Our target today is a GYD domain-containing protein from Actinomycetota, and the chain shown may be only one domain of it. The binder is an antibody Fv, one heavy and one light variable domain. Structures and outcomes alike come from computer prediction, and no experiment has confirmed any of them.

Target sequence: MFTYVGLVRLTEEGQGKLHEAPTYLEKIGKIIEEEGGILEDVYAVMGPWDFFAIVKYPDNETAFRVLARIGMLEVVKTETFPAEKVDVFFKALV

Starting binder, heavy then light: VH: DVQLQESGPSLVKPSQTLSLTCSVTGDSVERYAWSWIRKFPGNRLEYMGFVIDDEDARYNPSLKSRISITRDTSKNQYYLDLNSVTTEDTATYYCANYLQTYWGQGTLVTVSA VL: DIVLTQSPATLSVTPGNSVSLSCRASQSVSDRLHWYQQKSHESPRLLIKYATELVSGIPSRFSGSGSGTDFTLSINSVETEDFGMYFCQQRNVKTSTFGGGTKLEIK

Residues are numbered sequentially along each chain as shown, so these are not standard antibody numbers. I mark binder residues H: or L: for heavy and light; anything without a prefix belongs to the target.

The site mixes three surfaces. A helical stretch carries Glu26, Gly29, Lys30, Glu33 and Glu34, with Asp87 on another helical part. Strands offer Phe2, Thr3, Ile38, Glu40, Asp41 and Lys56. Loops add Met1, Gly36, Gly37, Pro58, Asp59 and Lys85. So it is rich in acid, with a few lysines and some small greasy spots.

The starting binder is our first baseline. Its modelled pose is too uncertain for us to read contacts from it.

## Candidate 1: H:p.Arg31Tyr

Residue 31 sits in the first heavy-chain loop. The swap trades a positive side chain for a neutral aromatic one, and we cannot say reliably what the arginine touches at this stage.

Should the binder carry H:p.Arg31Tyr, its predicted affinity for the target will fall. The baseline stays as it was. The tyrosine version has no trustworthy pose either, so the contacts leave the drop unexplained. Losing a positive charge near an acidic surface is one possible reason.

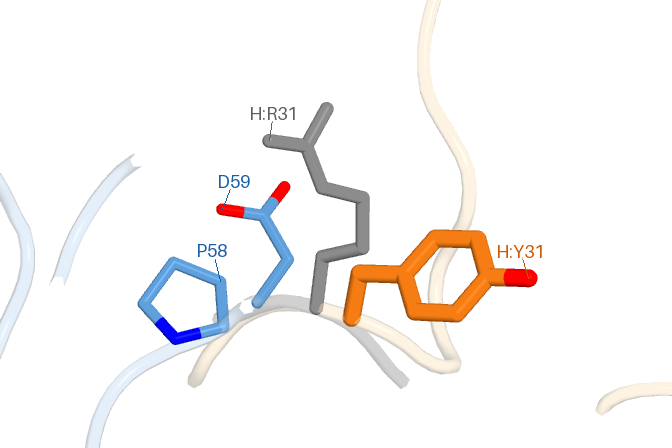
Close-up of H:p.Arg31Tyr near target residues Pro58 and Asp59, with the old side chain in gray, the new one in orange and the target's residues in blue. Throughout, dashed lines are the polar contacts of just the one model drawn; the discussion ignores those that don't recur across predictions.

## Candidate 2: L:p.Glu53Arg

Now the second light-chain loop. This swap reverses a charge, from negative glutamate to positive arginine. Again, the baseline gives us no dependable contacts for the old residue.

L:p.Glu53Arg probably impairs binding, by the model's reckoning, and it is not carried forward. The new pose is just as uncertain. The contacts cannot tell us why, though a positive side chain would be poorly placed if it faced a lysine such as Lys30.

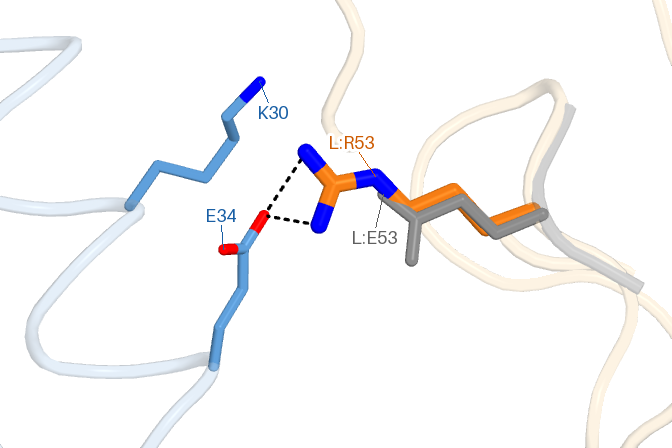
Close-up of L:p.Glu53Arg near target residues Lys30 and Glu34, with the old binder laid onto the new pose.

## Candidate 3: H:p.Glu30Phe

Back to the first heavy-chain loop, one position before Arg31. A charged glutamate gives way to a large, greasy phenylalanine. What the glutamate does at the interface is still unreadable.

In silico, H:p.Glu30Phe should raise affinity for the target. We now get a pose we can read. The ring of H:Phe30 rests against Met1 and Phe2, and the residue's backbone hydrogen-bonds to the backbone of Met1. The likely reason is that an aromatic side chain suits two hydrophobic neighbors better than a charged one does. This swap stays in, and the baseline now carries H:Phe30.

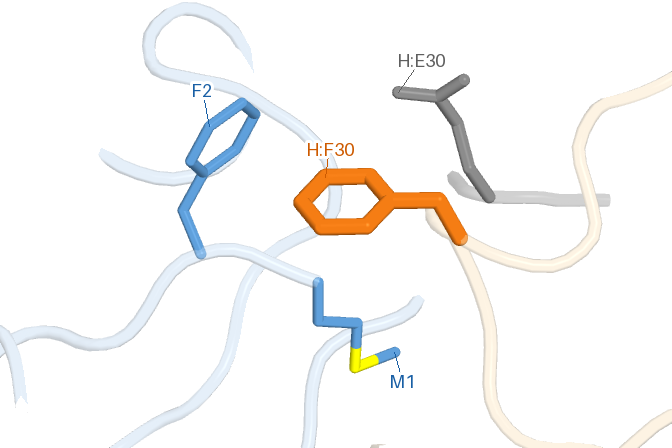
Close-up of H:p.Glu30Phe near target residues Met1 and Phe2.

## Candidate 4: H:p.Phe30Tyr/L:p.Arg32Leu/L:p.Tyr50His

Three swaps at once. H:Phe30 has the contacts we just met. L:Arg32, in the first light-chain loop, forms a salt bridge with Glu33 and a side-chain hydrogen bond to the backbone of Glu26. L:Tyr50, in the second light-chain loop, lies against Lys30 and Glu34.

Predicted effect of the trio on target engagement: sharply reduced relative to the baseline, which therefore stands. No dependable pose survives, so we cannot divide the blame. Leucine's inability to replace arginine's charge opposite Glu33 may contribute.

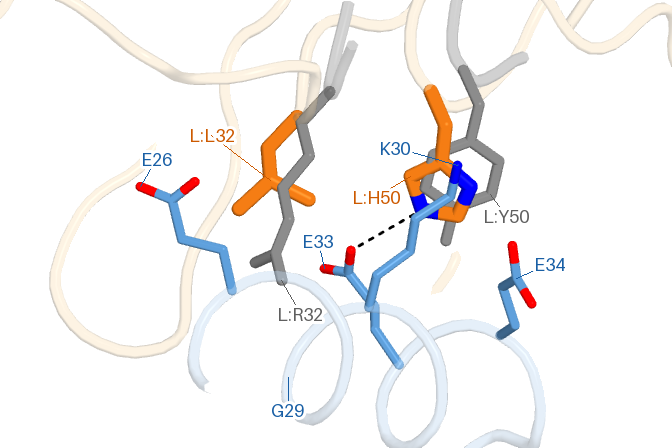
Close-up of L:p.Tyr50His and L:p.Arg32Leu near target residues Glu26, Gly29, Lys30, Glu33 and Glu34.

## Candidate 5: L:p.Tyr50Phe

Here is a single swap at light-chain position 50. It keeps the ring and removes the hydroxyl. In the baseline, the tyrosine packs over Lys30 and Glu34.

Should the binder carry L:p.Tyr50Phe, its predicted affinity for the target will fall a long way. We keep the tyrosine. The phenylalanine version gives no reliable pose, and the baseline shows no hydrogen bond from this tyrosine that would account for so large a loss. The contacts simply don't explain it.

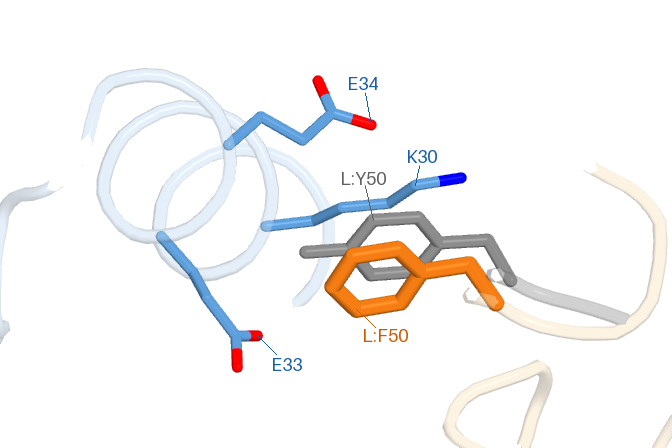
Close-up of L:p.Tyr50Phe near target residues Lys30, Glu33 and Glu34, with the variant laid onto the earlier design's pose.

## Candidate 6: H:p.Arg58Tyr

Residue 58 lies in the second heavy-chain loop. Its arginine only grazes Glu40, even though the charges are opposite. The swap puts a neutral aromatic side chain with a hydroxyl there.

H:p.Arg58Tyr probably improves binding, as modelled, and joins the baseline. H:Tyr58 both packs against Glu40 and hydrogen-bonds to it. Elsewhere, H:Ile52 now packs on Met1, and L:Lys94 gains a salt bridge with Asp41. Tyrosine's mix of ring and hydroxyl probably makes fuller use of Glu40 than the loosely placed arginine did.

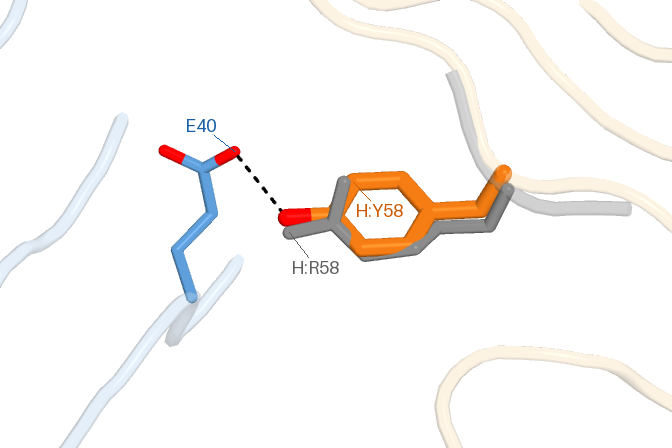
Close-up of H:p.Arg58Tyr near target residue Glu40.

## Candidate 7: H:p.Leu99Tyr

We move to the third heavy-chain loop. H:Leu99 packs on Glu33, an odd partner for a purely greasy side chain. The swap brings in a larger, partly polar one.

In silico, H:p.Leu99Tyr should lower affinity for the target, so the leucine is kept. Yet locally the contacts look richer: the tyrosine packs on Glu33 and Gly36, and its side chain hydrogen-bonds to the backbone of Gly37. At the same time, H:Tyr58 stops packing on Glu40 and L:Lys94 loses its salt bridge with Asp41. Those distant losses may outweigh the local gain.

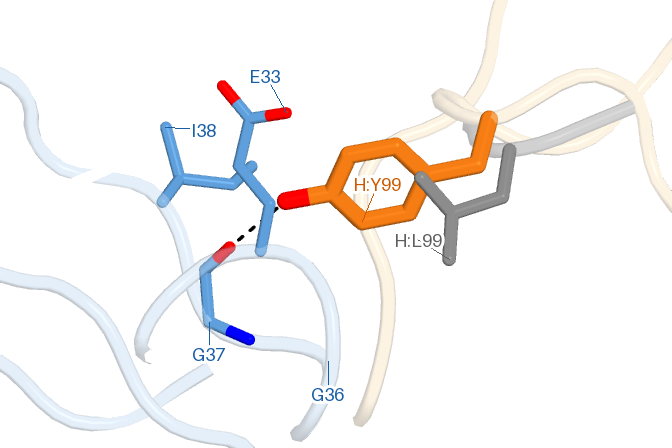
Close-up of H:p.Leu99Tyr near target residues Glu33, Gly36, Gly37 and Ile38.

## Candidate 8: H:p.Arg31Tyr/H:p.Asp56Trp/H:p.Leu99His

Another trio, all in the heavy chain. H:Arg31 can now be read: it has a salt bridge with Asp59 and a side-chain hydrogen bond to the backbone of Pro58. H:Asp56, in the second loop, bridges to Lys56 while sitting near the like-charged Glu40. H:Leu99 packs on Glu33.

Predicted effect on target engagement: strongly reduced relative to the baseline, which is unchanged. The pose is no longer dependable. The trio removes charged partners for both Asp59 and Lys56, a plausible cause, but nothing here separates the three swaps.

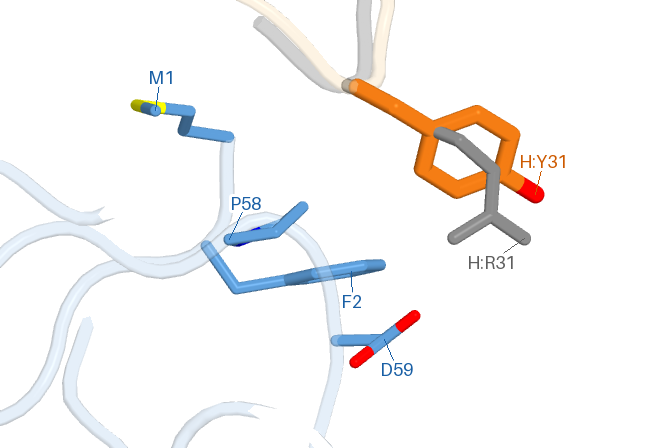
Close-up of H:p.Arg31Tyr near target residues Met1, Phe2, Pro58 and Asp59, with the variant laid onto the earlier design's pose.

## Candidate 9: H:p.Tyr98Arg/L:p.Ser30Arg/L:p.Tyr50Glu

H:Tyr98, in the third heavy-chain loop, packs on Ile38. L:Ser30, in the first light-chain loop, hydrogen-bonds to Glu26. L:Tyr50 packs on Lys30 and Glu34 and also hydrogen-bonds to Glu33.

Should the binder carry H:p.Tyr98Arg/L:p.Ser30Arg/L:p.Tyr50Glu, its predicted affinity for the target will fall steeply. None of it is kept. With no trustworthy pose, the shares are unknown; one likely problem is a new glutamate placed close to Glu33 and Glu34, where negative charges repel.

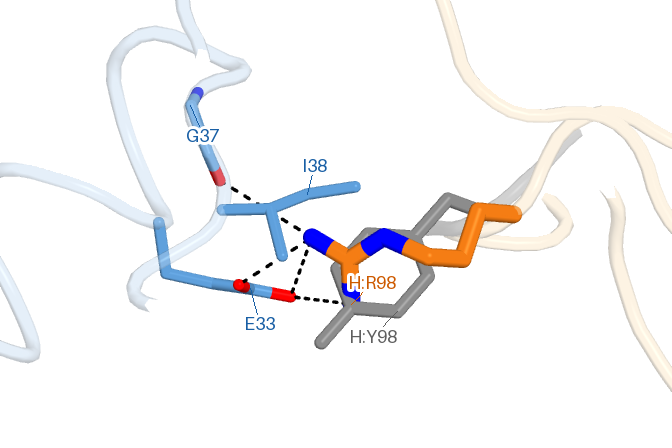
Close-up of H:p.Tyr98Arg near target residues Glu33, Gly37 and Ile38.

## Candidate 10: H:p.Asp56Asn

This one tests position 56 alone. The aspartate has its salt bridge with Lys56, but it also sits near Glu40, a like charge. Asparagine is almost the same size and carries no charge, so it gives up both the attraction and the repulsion.

H:p.Asp56Asn probably impairs binding, the model suggests, and the aspartate stays. The asparagine makes only slight contact with Glu40 and Lys56. The attraction to Lys56 seems to be worth more than relief from Glu40.

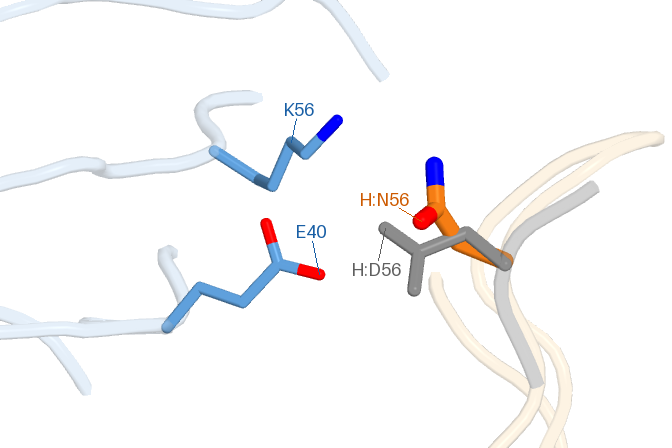
Close-up of H:p.Asp56Asn near target residues Glu40 and Lys56.

## Candidate 11: H:p.Phe30Lys/L:p.Arg32Ser/L:p.Lys94Ser

H:Phe30 still covers Met1 and Phe2, with its backbone bond to Met1. L:Arg32 now has only loose contact with Glu26, Gly29, Lys30 and Glu33. L:Lys94, in the third light-chain loop, holds a salt bridge with Asp41.

In silico, H:p.Phe30Lys/L:p.Arg32Ser/L:p.Lys94Ser should lower affinity for the target by a large margin. The baseline keeps all three original residues. No reliable pose remains. A charged lysine is a poor match for Met1 and Phe2, which may be part of the story, but the swaps were never separated.

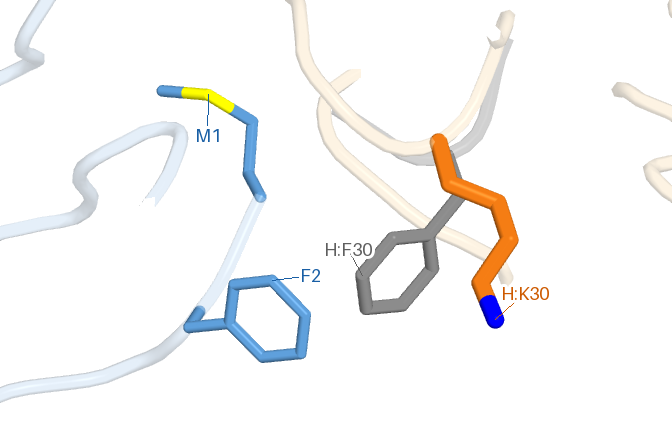
Close-up of H:p.Phe30Lys near target residues Met1 and Phe2.

## Candidate 12: H:p.Tyr32Gln/H:p.Leu99Tyr/H:p.Gln100Gly

Position 99 returns, now with company. H:Tyr32, in the first heavy-chain loop, packs on Pro58. H:Leu99 packs on Glu33. H:Gln100, next door in the third loop, has no lasting contact with the target.

Predicted effect on target engagement: improved relative to the baseline. All three swaps are carried forward. H:Tyr99 again packs on Glu33 and Gly36 and reaches the backbone of Gly37 with a side-chain hydrogen bond. H:Gln32 just grazes Met1, and H:Gly100 touches nothing steadily. Since the tyrosine alone did worse earlier, the gain probably depends on the combination; perhaps small, flexible glycine helps the loop accommodate it.

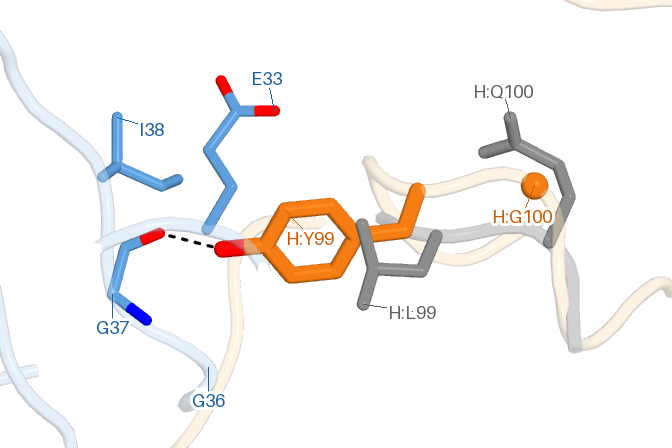
Close-up of H:p.Leu99Tyr and H:p.Gln100Gly near target residues Glu33, Gly36, Gly37 and Ile38.

## Candidate 13: H:p.Ile52Lys/H:p.Asp53Asn/L:p.Tyr50Asp

Two of these sit in the second heavy-chain loop. H:Ile52 packs on Ile38 and Lys56, and H:Asp53 has a salt bridge with Lys56. On the light chain, L:Tyr50 packs on Lys30 and hydrogen-bonds to Glu33.

Should the binder carry H:p.Ile52Lys/H:p.Asp53Asn/L:p.Tyr50Asp, its predicted affinity for the target will drop heavily. The baseline holds. The pose cannot be trusted, and no single swap can be blamed. Still, the charges look unfavorable: a lysine arrives near Lys56, and an aspartate near Glu33.

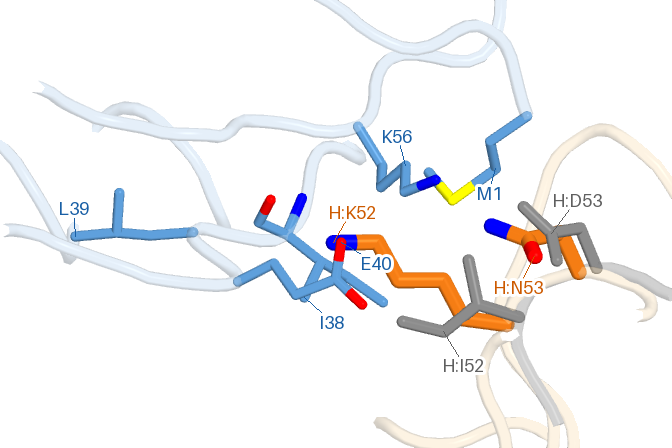
Close-up of H:p.Ile52Lys and H:p.Asp53Asn near target residues Met1, Ile38, Leu39, Glu40 and Lys56, with the variant laid onto the earlier design's pose.

## Candidate 14: H:p.Tyr58Pro/L:p.Tyr50Phe/L:p.Lys94Arg

H:Tyr58 packs on Glu40 and hydrogen-bonds to it. L:Tyr50 packs on Lys30 and bonds to Glu33. L:Lys94 also works on Glu40, packing against it and hydrogen-bonding to its backbone through the side chain.

H:p.Tyr58Pro/L:p.Tyr50Phe/L:p.Lys94Arg probably impairs binding severely, according to the prediction, and is set aside. This time the contacts are readable. H:Pro58 finds no steady partner, L:Phe50 packs on Lys30 and Glu33, and L:Arg94 forms a salt bridge with Glu40. H:Asp56 loses its bridge to Lys56. Proline cannot replace tyrosine's polar contact with Glu40, a likely part of the loss.

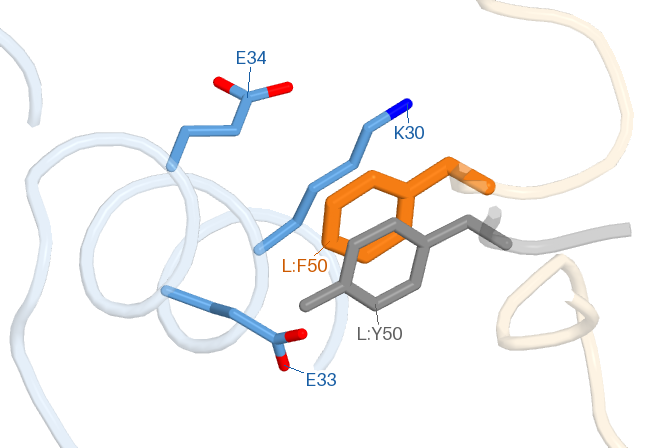
Close-up of L:p.Tyr50Phe near target residues Lys30, Glu33 and Glu34.

## Candidate 15: L:p.Asp31Thr

A single swap in the first light-chain loop. L:Asp31 forms a salt bridge with Lys30, and threonine is neutral.

In silico, L:p.Asp31Thr should not alter affinity for the target appreciably. It is not adopted, so the aspartate remains. The threonine has no lasting contact, while neighboring L:Ser30 now packs on Glu26. That small gain may offset the lost bridge.

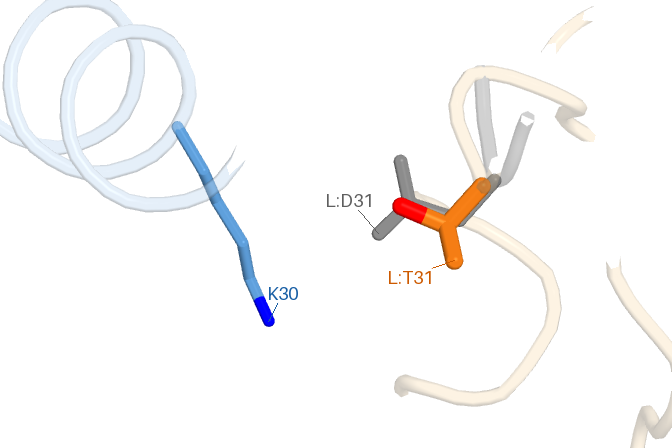
Close-up of L:p.Asp31Thr near target residue Lys30.

## Candidate 16: L:p.Tyr50Leu

Light-chain position 50 again, alone. The tyrosine packs on Lys30 and hydrogen-bonds to Glu33. Leucine is greasy, but has neither ring nor hydroxyl.

Predicted effect of L:p.Tyr50Leu on target engagement: greatly reduced relative to the baseline, which keeps its tyrosine. There is no dependable new pose. Leucine can offer Glu33 no hydrogen bond and Lys30 no aromatic face, which probably makes it a poor stand-in.

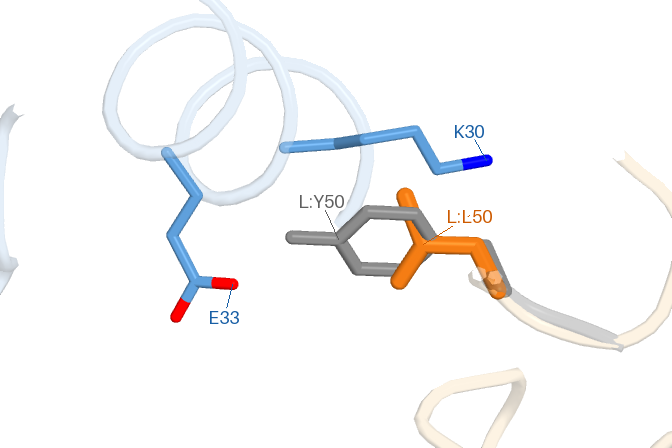
Close-up of L:p.Tyr50Leu near target residues Lys30 and Glu33, with the variant laid onto the earlier design's pose.

## Candidate 17: H:p.Phe30Asp/H:p.Tyr98Trp/H:p.Tyr99Leu

H:Phe30 packs on Met1 and Phe2 and keeps its backbone bond to Met1. H:Tyr98 packs on Ile38. H:Tyr99 packs on Glu33 and Gly36, with its side chain bonded to the backbone of Gly37.

Should the binder carry H:p.Phe30Asp/H:p.Tyr98Trp/H:p.Tyr99Leu, its predicted affinity for the target will fall. The baseline stays put. H:Asp30 keeps the backbone bond but loses the packing; H:Trp98 covers Glu33 and Ile38; H:Leu99 only skims Glu33. On the light chain, L:Arg32 gains a bridge to Glu33 and L:Val93 packs on Glu40, while L:Lys94 loses its Glu40 contacts. The lost hydrophobic cover over Met1 and Phe2 is one likely cost among several changes.

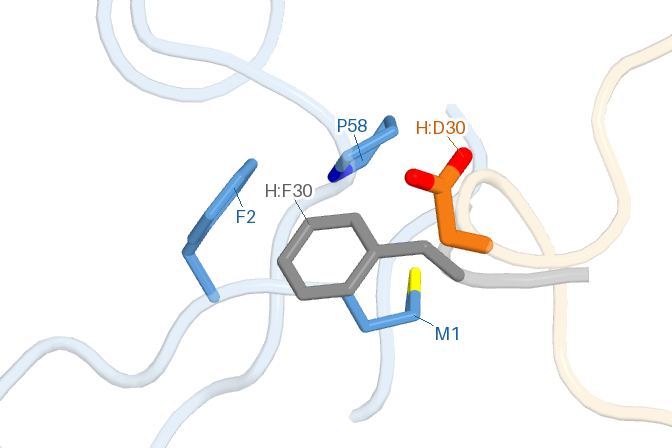
Close-up of H:p.Phe30Asp near target residues Met1, Phe2 and Pro58.

## Candidate 18: L:p.Asp31Thr/L:p.Tyr50Phe/L:p.Glu53Asp

Three light-chain swaps. L:Asp31 bridges to Lys30. L:Tyr50 packs on Lys30 and hydrogen-bonds to Glu33. L:Glu53 also bridges to Lys30, though it sits close to the like-charged Glu34.

L:p.Asp31Thr/L:p.Tyr50Phe/L:p.Glu53Asp probably improves binding, in the model's view, and becomes the baseline. L:Thr31 has no steady contact. L:Phe50 packs on Lys30 and Glu33, and L:Asp53 keeps both the bridge and the awkward neighbor. L:Arg32 gains a bridge to Glu33, and H:Tyr99 a side-chain hydrogen bond to the backbone of Gly36. The new arginine bridge may help, but credit among the three swaps stays open.

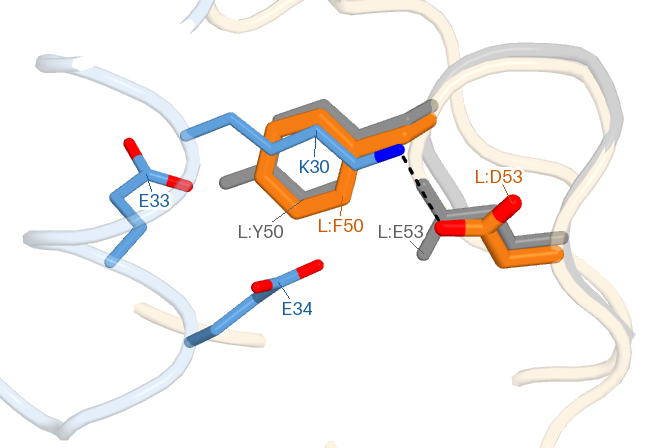
Close-up of L:p.Tyr50Phe and L:p.Glu53Asp near target residues Lys30, Glu33 and Glu34.

## The design we end with

That baseline is the best of the series, predicted to be far better than the starting binder, with moderate confidence in its interface. It differs by H:Phe30, H:Gln32, H:Tyr58, H:Tyr99, H:Gly100, L:Thr31, L:Phe50 and L:Asp53.

Final binder, heavy then light: VH: DVQLQESGPSLVKPSQTLSLTCSVTGDSVFRQAWSWIRKFPGNRLEYMGFVIDDEDAYYNPSLKSRISITRDTSKNQYYLDLNSVTTEDTATYYCANYYGTYWGQGTLVTVSA VL: DIVLTQSPATLSVTPGNSVSLSCRASQSVSTRLHWYQQKSHESPRLLIKFATDLVSGIPSRFSGSGSGTDFTLSINSVETEDFGMYFCQQRNVKTSTFGGGTKLEIK

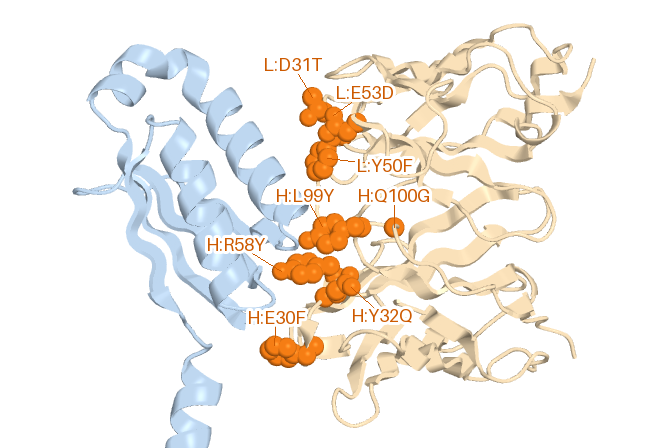
The whole final complex, with the target in pale blue, the binder in pale orange and the side chains that differ from the start as orange spheres.

## What this target wants from a binder

Start with Met1 and Phe2. The predictions favor phenylalanine at H:30. Tyrosine, lysine and aspartate there all appear in losing candidates, though always with other swaps.

Around Lys56, they favor acid. H:Asp56 has the clearest support, because asparagine alone does worse. H:Asp53 also bridges to Lys56, but was only tested in a group. H:Ile52 adds greasy packing on Met1 and Ile38. At Glu40, tyrosine at H:58 beats arginine directly. H:Arg31 pairs with Asp59, and tyrosine does worse there, even alone.

In the third heavy-chain loop, H:Tyr98 covers Ile38. H:Tyr99 depends on its setting: alone it loses, but with H:Gln32 and H:Gly100 it belongs to a gain.

On the light chain, keep an aromatic ring at L:50. Leucine fails alone, and histidine, glutamate and aspartate fail in groups. Phenylalanine is a conditional choice, losing heavily by itself yet present in the final design. An acid at L:53 suits Lys30, whereas arginine does worse. L:31 looks tolerant. L:Arg32, L:Arg91 and L:Lys94 offer positive charge to the acidic surface; L:Arg91 was never varied, and the other two were changed only in groups.

What should we avoid? The predictions disfavor stripping charge from H:31 or H:56, and they give reason for caution about adding acid beside Glu33 and Glu34. They also warn against judging a swap by its local contacts alone: H:Tyr99 and L:Phe50 each change fortune with their surroundings.